# Designing a nanobody against a BrnT family toxin

The target, a BrnT family toxin from an Acidobacteriota bacterium: MFRWDESKREKVIAEHGVDFAGIEDVFDDPFGVYYDDFNHSGEEMRYAVIGKTARYGLVILIFSAQGEEIRFITARRAEKWMVKKYERQRKRY

The starting nanobody, numbered sequentially along its chain: EVQLVESGGGLVQAGGSLRLSCAASGSIRFRYVSRWYRQAPGKQRELVASILGSGSTFYVDSVKGRFTISRDNAENTLYLQMNSLKPEDTAVYYCWDLSAMLSGGDYWGQGTQVTVSS

The two are predicted to dock like this:
């Protein structure tokens, strides 16, 4: 299950042009690149996925887990280094 | 502690078949994306196959048509059926699962060795 804070959703739209409700399909990218231990100073384990979305192309989503739920923290379109990372992994397949 | 345990590997002749299994411990359930990876000596771990939360499957070109990823939620087990095995398929095979990663423990197991002789 995916959840998020609605005020944070509005901030991310305003700052990054990406809507949390429009990127759940990032988890449907079979080539998505996942990172554990994505830097939050000991309060909560954060993760990242770089993956394709229908609406925005390649994005990075920062998320956390609480039990069986995935909570979206922030998202934006992938930067050049993220695109390179994704394409390098994909080219090996 | 290890959250995923691979099994079913072994030595097999080229053209043979093996079925790998991946068991999850504790409260982990195969709910989202699950994958099989493999790692040959001196090489990086590479993706072999994915199964999505929807049940849709994807395979790398080198195994397409020969390998089948599946999972059985009642048995809480991920599988890789490997047919028409080639010496190039020789590797240690690892399962990976998003829910296992999110549990925060050691989400990579020891893997299971597959050796394909000519």
């Amino acid at each position: 299950m995916f959840r998020w804070d609605e005020s944070k959703r509005e901030k991310v739209i305003a700052e990054h042009g990406v809507d949390f409700a429009g990127i759940e399909d990032v988890f449907d990218d079979p080539f998505g690149v996942y990172y554990d231990d994505f830097n939050h100073s000991g309060e909560e384990m954060r993760y990242a996925v770089i993956g394709k979305t229908a609406r925005y192309g390649l994005v990075i989503l920062i998320f956390s887990a609480q039990g069986e739920e995935i909570r979206f923290i922030t998202a934006r379109r992938a930067e050049k280094w993220m695109v390179k990372k994704y394409e390098r992994q994909r080219k090996r397949y | 502690e290890v959250q995923l345990v691979e099994s079913g590997g072994g030595l097999v002749q080229a053209g043979g078949s093996l079925r790998l299994s991946c068991a999850a411990s504790g409260s982990i359930r195969f709910r989202y994306v699950s994958r099989w990876y493999r790692q040959a000596p001196g090489k990086q771990r590479e993706l072999v196959a994915s199964i999505l939360g929807s049940g849709s499957t994807f395979y790398v070109d080198s195994v397409k048509g020969r390998f089948t990823i599946s999972r059985d939620n009642a048995e809480n087990t991920l599988y890789l059926q490997m047919n028409s095995l080639k010496p190039e398929d020789t590797a240690v095979y690892y399962c990976w699962d998003l829910s296992a990663m999110l549990s925060g423990g050691d989400y990579w197991g020891q893997g299971t060795q597959v050796t394909v002789s000519s």

Every structure and binding outcome here is a computed prediction, not a measurement.

## Around the target's Phe27, Tyr34 and Asp36

What do Y32I in CDR1 and L98Y in CDR3 do to the interaction with the target?

Result: They loosen it greatly in the prediction, so the starting design remains the running best. The binder's Tyr32 hydrogen-bonds to the backbone of target Met1 and Glu68 and rests against Phe2 and Ile70, while its Leu98 sits among target Phe27, Tyr34 and Phe63. Isoleucine cannot make those hydrogen bonds, and tyrosine may crowd the leucine's site, but this candidate has no reliable modelled structure to check.

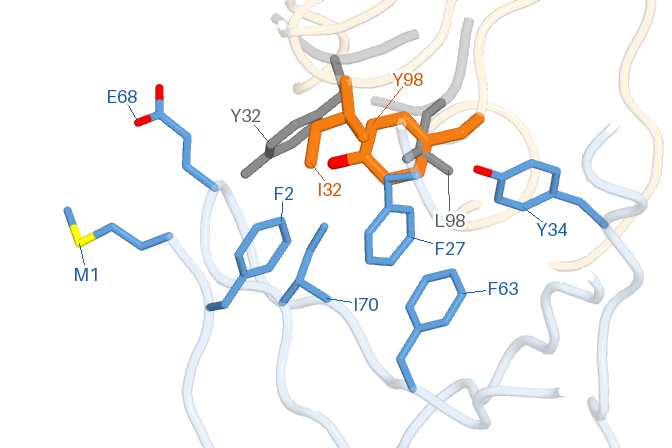
Y32I and L98Y near target Met1, Phe2, Phe27, Tyr34, Phe63, Glu68 and Ile70, with old side chains gray, new ones orange and target residues blue. These views use one predicted model apiece and draw its polar contacts as dashes; the text counts only contacts that most of the models share.

Would Y32N, paired with Y107F in CDR3, strengthen the binder's grip?

Result: No, the predicted grip is far weaker, and the placement of the binder becomes uncertain. Asparagine is polar but lacks the reach and ring of Tyr32. Phenylalanine drops the hydroxyl with which the binder's Tyr107 can hydrogen-bond to target Asp36. Either loss could be responsible.

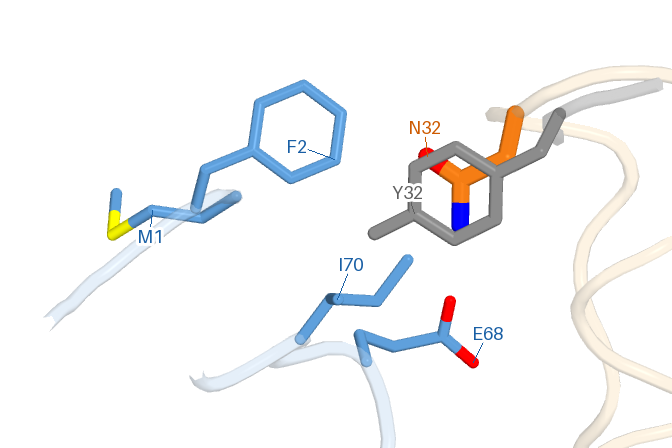
Y32N beside target Met1, Phe2, Glu68 and Ile70.

Is there any binding benefit from V33E in CDR1 with G104R in CDR3?

Result: None. The pair is a large predicted liability and yields no trustworthy complex. The binder's Val33 lies against target Tyr34, and its Gly104 only grazes Tyr47. Both changes bring in longer, charged side chains, which may be hard to accommodate there.

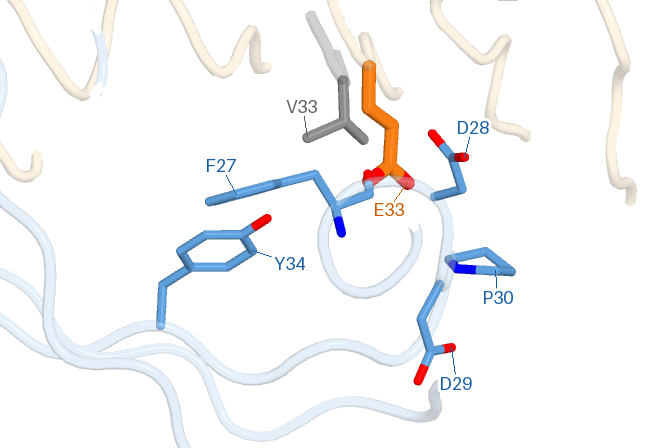
V33E near target Phe27, Asp28, Asp29, Pro30 and Tyr34.

Should we worry that S50E in CDR2, together with Y107F, might wreck binding?

Result: Yes, binding is predicted to worsen sharply, with no dependable docked arrangement. The binder's Ser50 hydrogen-bonds to the backbone of target Pro30, and a charged glutamate cannot donate such a bond. The Tyr107 hydroxyl is also removed again, so the blame cannot be divided.

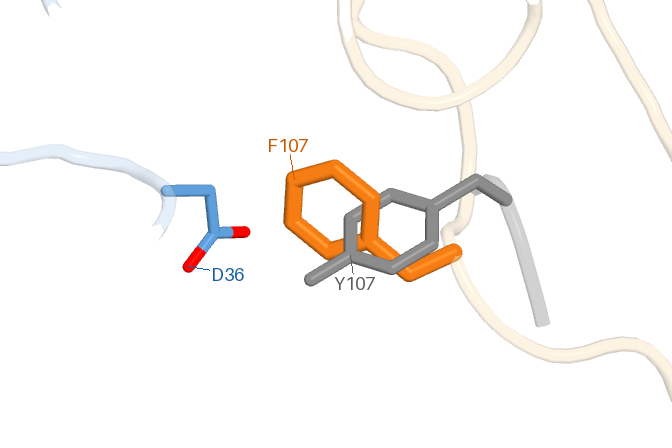
Y107F beside target Asp36, with the variant laid onto the earlier design's pose.

How do L98I and G104W, both in CDR3, affect the interaction?

Result: The modelled interaction is much looser, and its geometry is unresolved. Isoleucine branches closer to the backbone than leucine and may fit less well among target Phe27, Tyr34 and Phe63. Tryptophan adds bulk near target Tyr47 and removes glycine's flexibility.

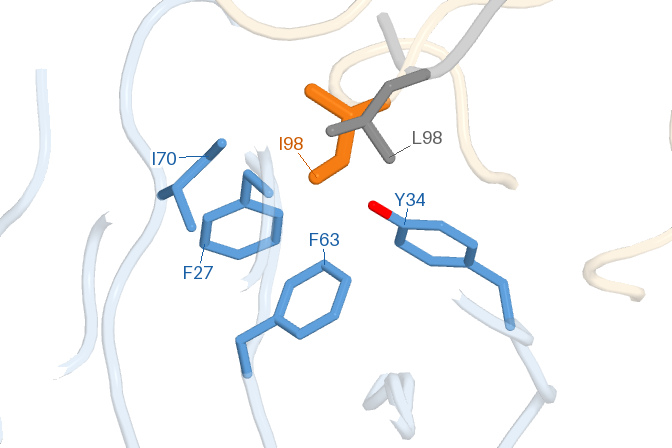
L98I among target Phe27, Tyr34, Phe63 and Ile70.

Would V33T alone give a firmer hold?

Result: No, the computed hold is far weaker, and the starting design is still the running best. Threonine resembles valine in shape but puts a hydroxyl in place of a methyl group. That may be costly beside target Tyr34, though no credible complex emerges to show why.

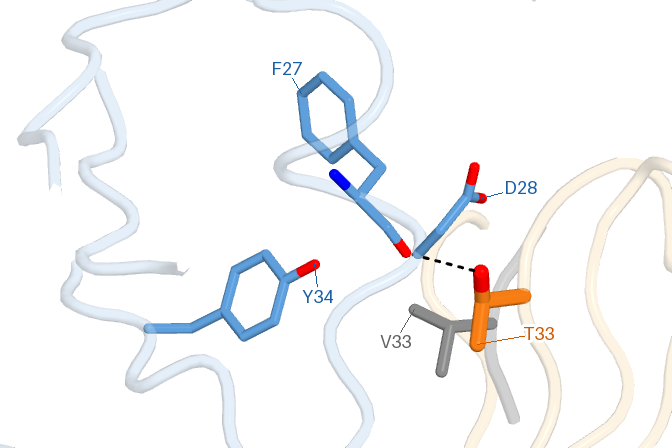
V33T near target Phe27, Asp28 and Tyr34.

## CDR2 and the neighbouring CDR1

Does L52N in CDR2 bring any binding benefit?

Result: Yes, a predicted benefit, and this candidate becomes the running best. The binder's Leu52 merely rests against target Asp28, whereas Asn52 keeps that contact and adds a hydrogen bond. An amide plausibly suits an acidic neighbour better than a hydrocarbon does. The gain comes despite a lost hydrogen bond between framework Gln44 and target Arg92.

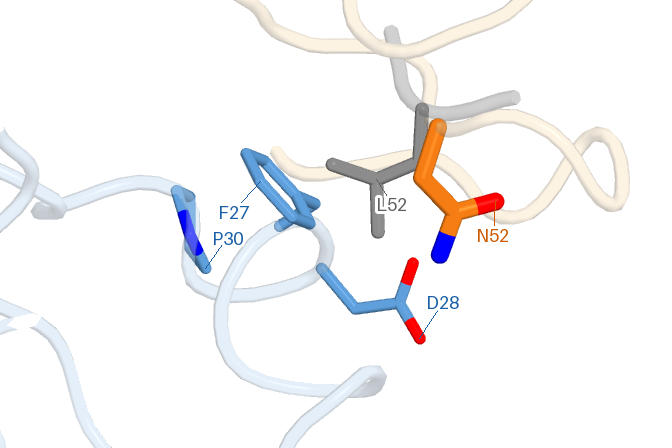
L52N beside target Phe27, Asp28 and Pro30.

Are R31Y and Y32R in CDR1 a cause for concern?

Result: Yes, binding is expected to worsen, so neither is kept. The binder's Arg31 forms a salt bridge with target Glu68, but Tyr31 finds no lasting partner. Arg32 only brushes target Met1, Glu68 and Ile70, without the hydrogen bonds and packing of Tyr32. Shifting the positive charge along by one position apparently does not make up for these losses.

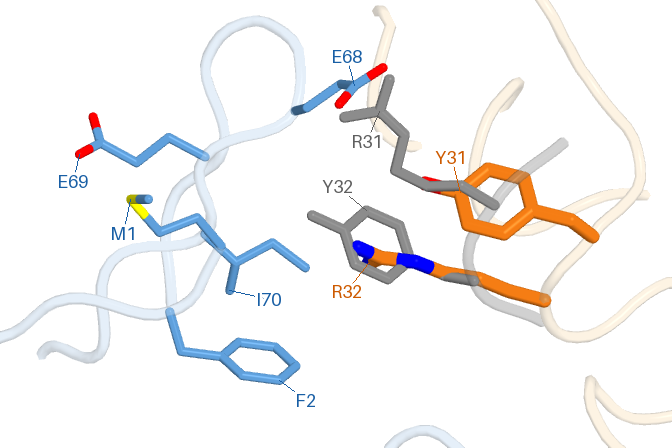
R31Y and Y32R near target Met1, Phe2, Glu68, Glu69 and Ile70.

What happens to the interaction with Y32D and, in CDR2, F58Y?

Result: It loosens drastically in the prediction, leaving no convincing binding mode. Aspartate removes the binder's Tyr32 ring and brings negative charge toward target Glu68. Tyr58 adds a hydroxyl to a ring that lies against target Pro30 and Phe31. Charge repulsion is a plausible cause, but it is not tested separately.

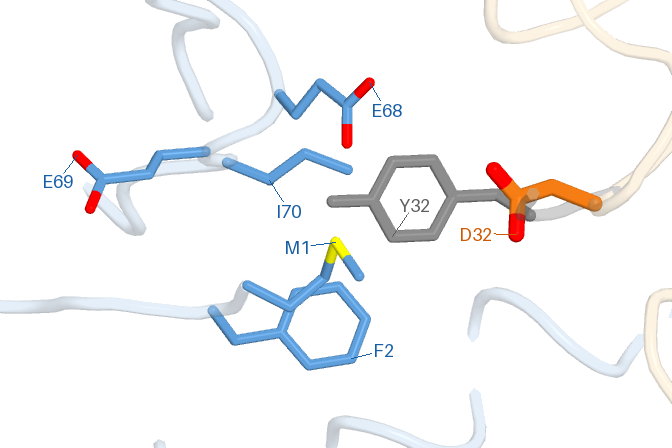
Y32D near target Met1, Phe2, Glu68, Glu69 and Ile70.

Would F58M by itself improve the grip?

Result: No, it greatly weakens the predicted grip. The binder's Met58 still touches target Pro30 and Phe31 and even reaches Tyr93. However, the binder's Arg35 loses its hydrogen bond to Pro30 and its packing with Tyr34, and its Arg45 loses a backbone hydrogen bond to target Arg92. A rigid ring may seat this surface better than a flexible chain.

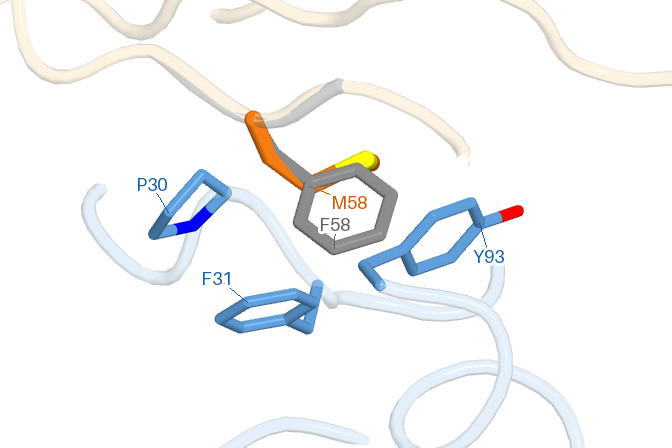
F58M beside target Pro30, Phe31 and Tyr93, with the old binder laid onto the new pose.

Is anything gained from R29K in CDR1 with N52T?

Result: No benefit and no harm are predicted, so the running best keeps Arg29 and Asn52. Neither residue at binder position 29 holds a steady contact here. Thr52 preserves the hydrogen bond to target Asp28 and also touches Pro30, suggesting that either small polar side chain can serve. Contacts elsewhere are both gained and lost.

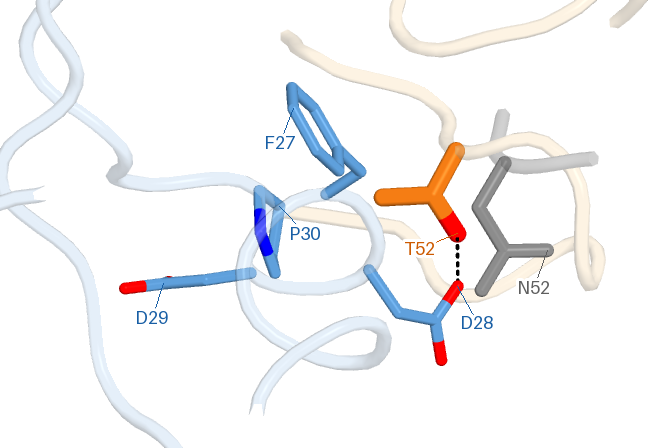
N52T near target Phe27, Asp28, Asp29 and Pro30.

## The target's aromatic patch and its rim

Might L98I with Y107R damage binding?

Result: Yes, predicted binding falls steeply. The binder's Ile98 retains the leucine's contacts with target Phe27, Tyr34 and Phe63, and Arg107 replaces the tyrosine's hydrogen bond and packing at Asp36 with a salt bridge. Yet the binder's Leu102 comes away from target Phe63 and Ile70. The pair may disturb how CDR3 sits, at a cost the salt bridge cannot repay.

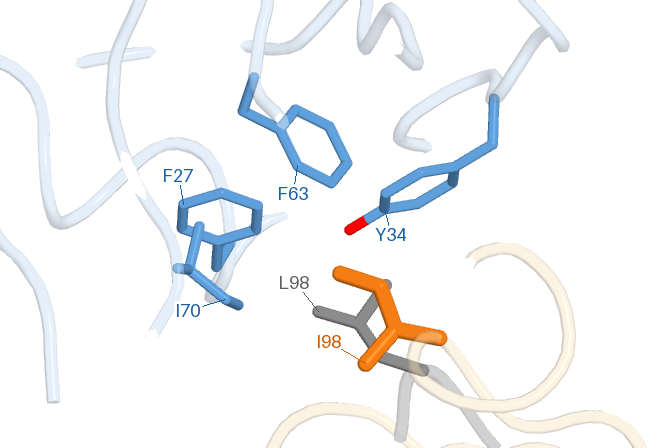
L98I among target Phe27, Tyr34, Phe63 and Ile70.

What does V33T do to the interaction when combined with S54D in CDR2?

Result: The pair tightens the predicted interaction and joins L52N in the running best. The binder's Val33 only skims target Phe27 and Tyr34 in this background, while Thr33 hydrogen-bonds to the Phe27 backbone. Neither Ser54 nor Asp54 steadily touches the target, and the binder's Asn52 loses its hydrogen bond to Asp28. Since V33T alone did so poorly in the starting design, its effect seems to depend on L52N, S54D or both.

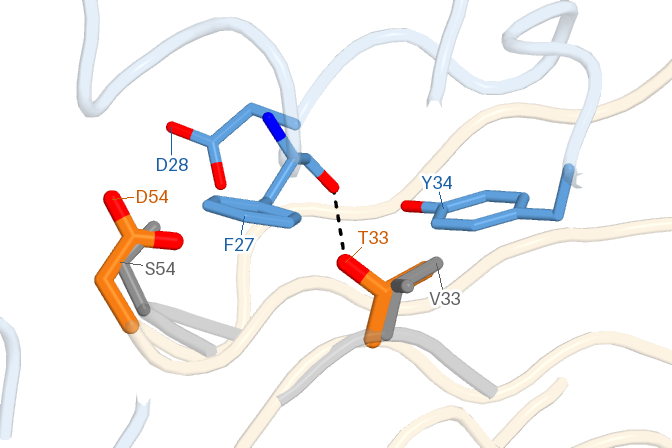
V33T and S54D, with target Phe27, Asp28 and Tyr34.

Would Y32N with L102N in CDR3 help the binder hold on?

Result: No, the modelled hold is much weaker. The binder's Asn32 touches only target Phe2, giving up the bonds to Met1 and Glu68 and the contact with Ile70. Asn102 keeps a backbone hydrogen bond to target Tyr47 but loses the leucine's packing against Tyr47, Phe63, Ala65 and Ile70. Short polar side chains probably leave this hydrophobic surface poorly covered.

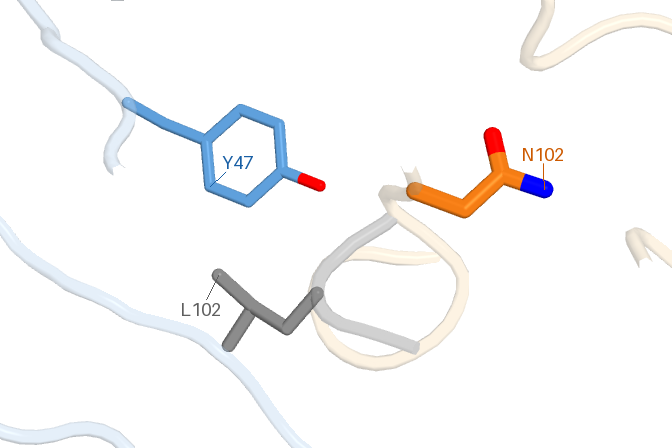
L102N beside target Tyr47, with the old binder laid onto the new pose.

Does L98V alone offer any advantage?

Result: None. It is a severe predicted liability, and the binder cannot be placed with confidence. Valine is shorter than leucine and, like isoleucine, branches next to the backbone. With no other change involved, the result suggests that the pocket formed by target Phe27, Tyr34 and Phe63 needs leucine's reach and shape.

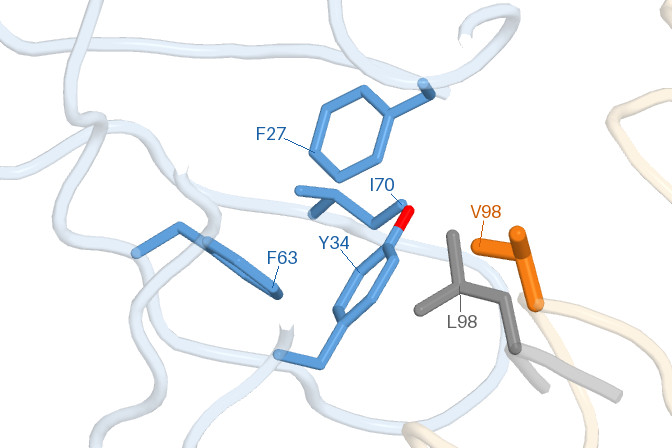
L98V among target Phe27, Tyr34, Phe63 and Ile70.

## CDR1 beside the target's Met1 and Glu68

Should we fear for binding with R31I and, in CDR3, S103A?

Result: No, the pair is predicted to enhance it, and both changes enter the running best. The binder's Ile31 gives up the salt bridge to target Glu68 but still lies against that residue and adds contact with Met1. Position 103 has no stable target contact before or after. The new nonpolar packing may explain the gain, although an indirect effect of Ala103 cannot be excluded.

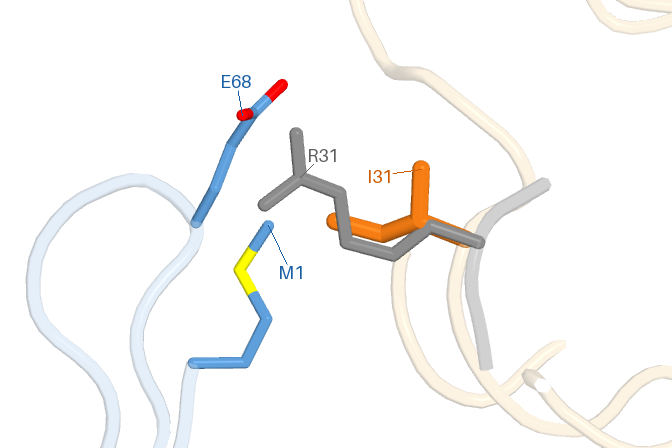
R31I beside target Met1 and Glu68.

What do R29K and F30M in CDR1 do to the interaction?

Result: Nothing notable. The predicted interaction holds, and the running best is unchanged. The binder's Arg29 now forms a salt bridge with target Glu68, which Lys29 scarcely reaches, and Ile31 also slips off Glu68. Binder position 30 makes no persistent contact as either residue. These losses seem to cost little.

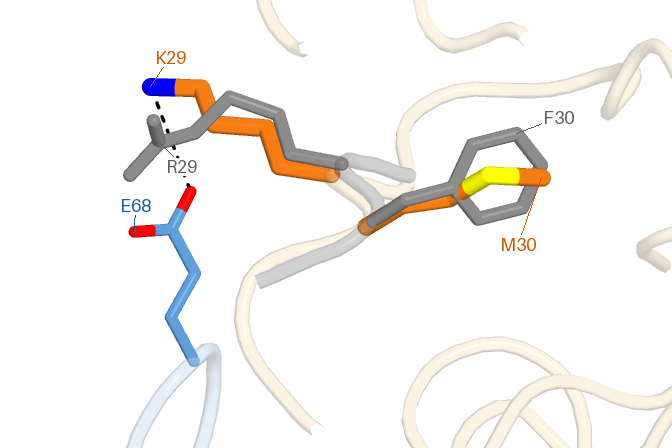
R29K and F30M, with target Glu68.

Would I28V, also in CDR1, strengthen the grip when paired with R29K?

Result: No, predicted binding stays roughly where it was, and the pair is not adopted. Binder position 28 has no regular target contact either way. Lys29 again loses the salt bridge to target Glu68, and the binder's Ser50 stops touching Pro30. That salt bridge again appears dispensable.

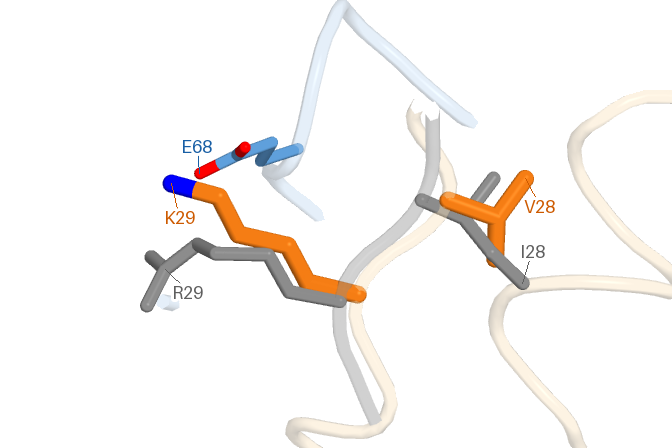
I28V and R29K, with target Glu68.

## The whole interface

The overall best design carries R31I, V33T, L52N, S54D and S103A. It has a confidently modelled interface and is predicted to bind far better than the start.

Its sequence: EVQLVESGGGLVQAGGSLRLSCAASGSIRFIYTSRWYRQAPGKQRELVASINGDGSTFYVDSVKGRFTISRDNAENTLYLQMNSLKPEDTAVYYCWDLSAMLAGGDYWGQGTQVTVSS

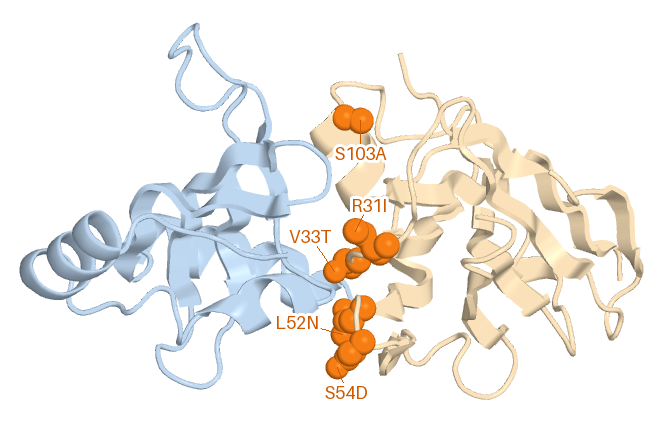
The whole final complex, with the target pale blue, the binder pale orange and the side chains that differ from the start as orange spheres.

The predictions favor a closely fitted hydrophobic CDR3, with Leu98 among target Phe27, Tyr34 and Phe63, and Leu102 against Tyr47, Phe63, Ala65 and Ile70. They also favor aromatic binder residues: Phe58 on target Pro30 and Phe31, Tyr32 at Met1, Phe2, Glu68 and Ile70, and Tyr107 at Asp36. The evidence is clearest for Leu98 and Phe58, which were each changed alone.

Around these, the predictions favor a small polar residue at binder position 52, facing target Asp28. Thr33 is favored in the company of Asn52 and Asp54, and Ile31 together with Ala103. Other modelled contacts were never varied: the binder's Arg35 bonds to the target backbone at Asp29, Pro30 and Gly32, Trp96 and Met101 cover Tyr34, and framework residues 44 to 47 meet Arg92 and Tyr93.

The predictions argue against shortening or rebranching Leu98, replacing the aromatic anchors, making position 102 polar, or putting long charged side chains at positions 33, 50 and 104, though most of these changes were tested only in pairs. Conservative changes at binder positions 28 to 30 make little predicted difference. On this target, well-fitted packing and hydrogen bonds appear to matter more than salt bridges.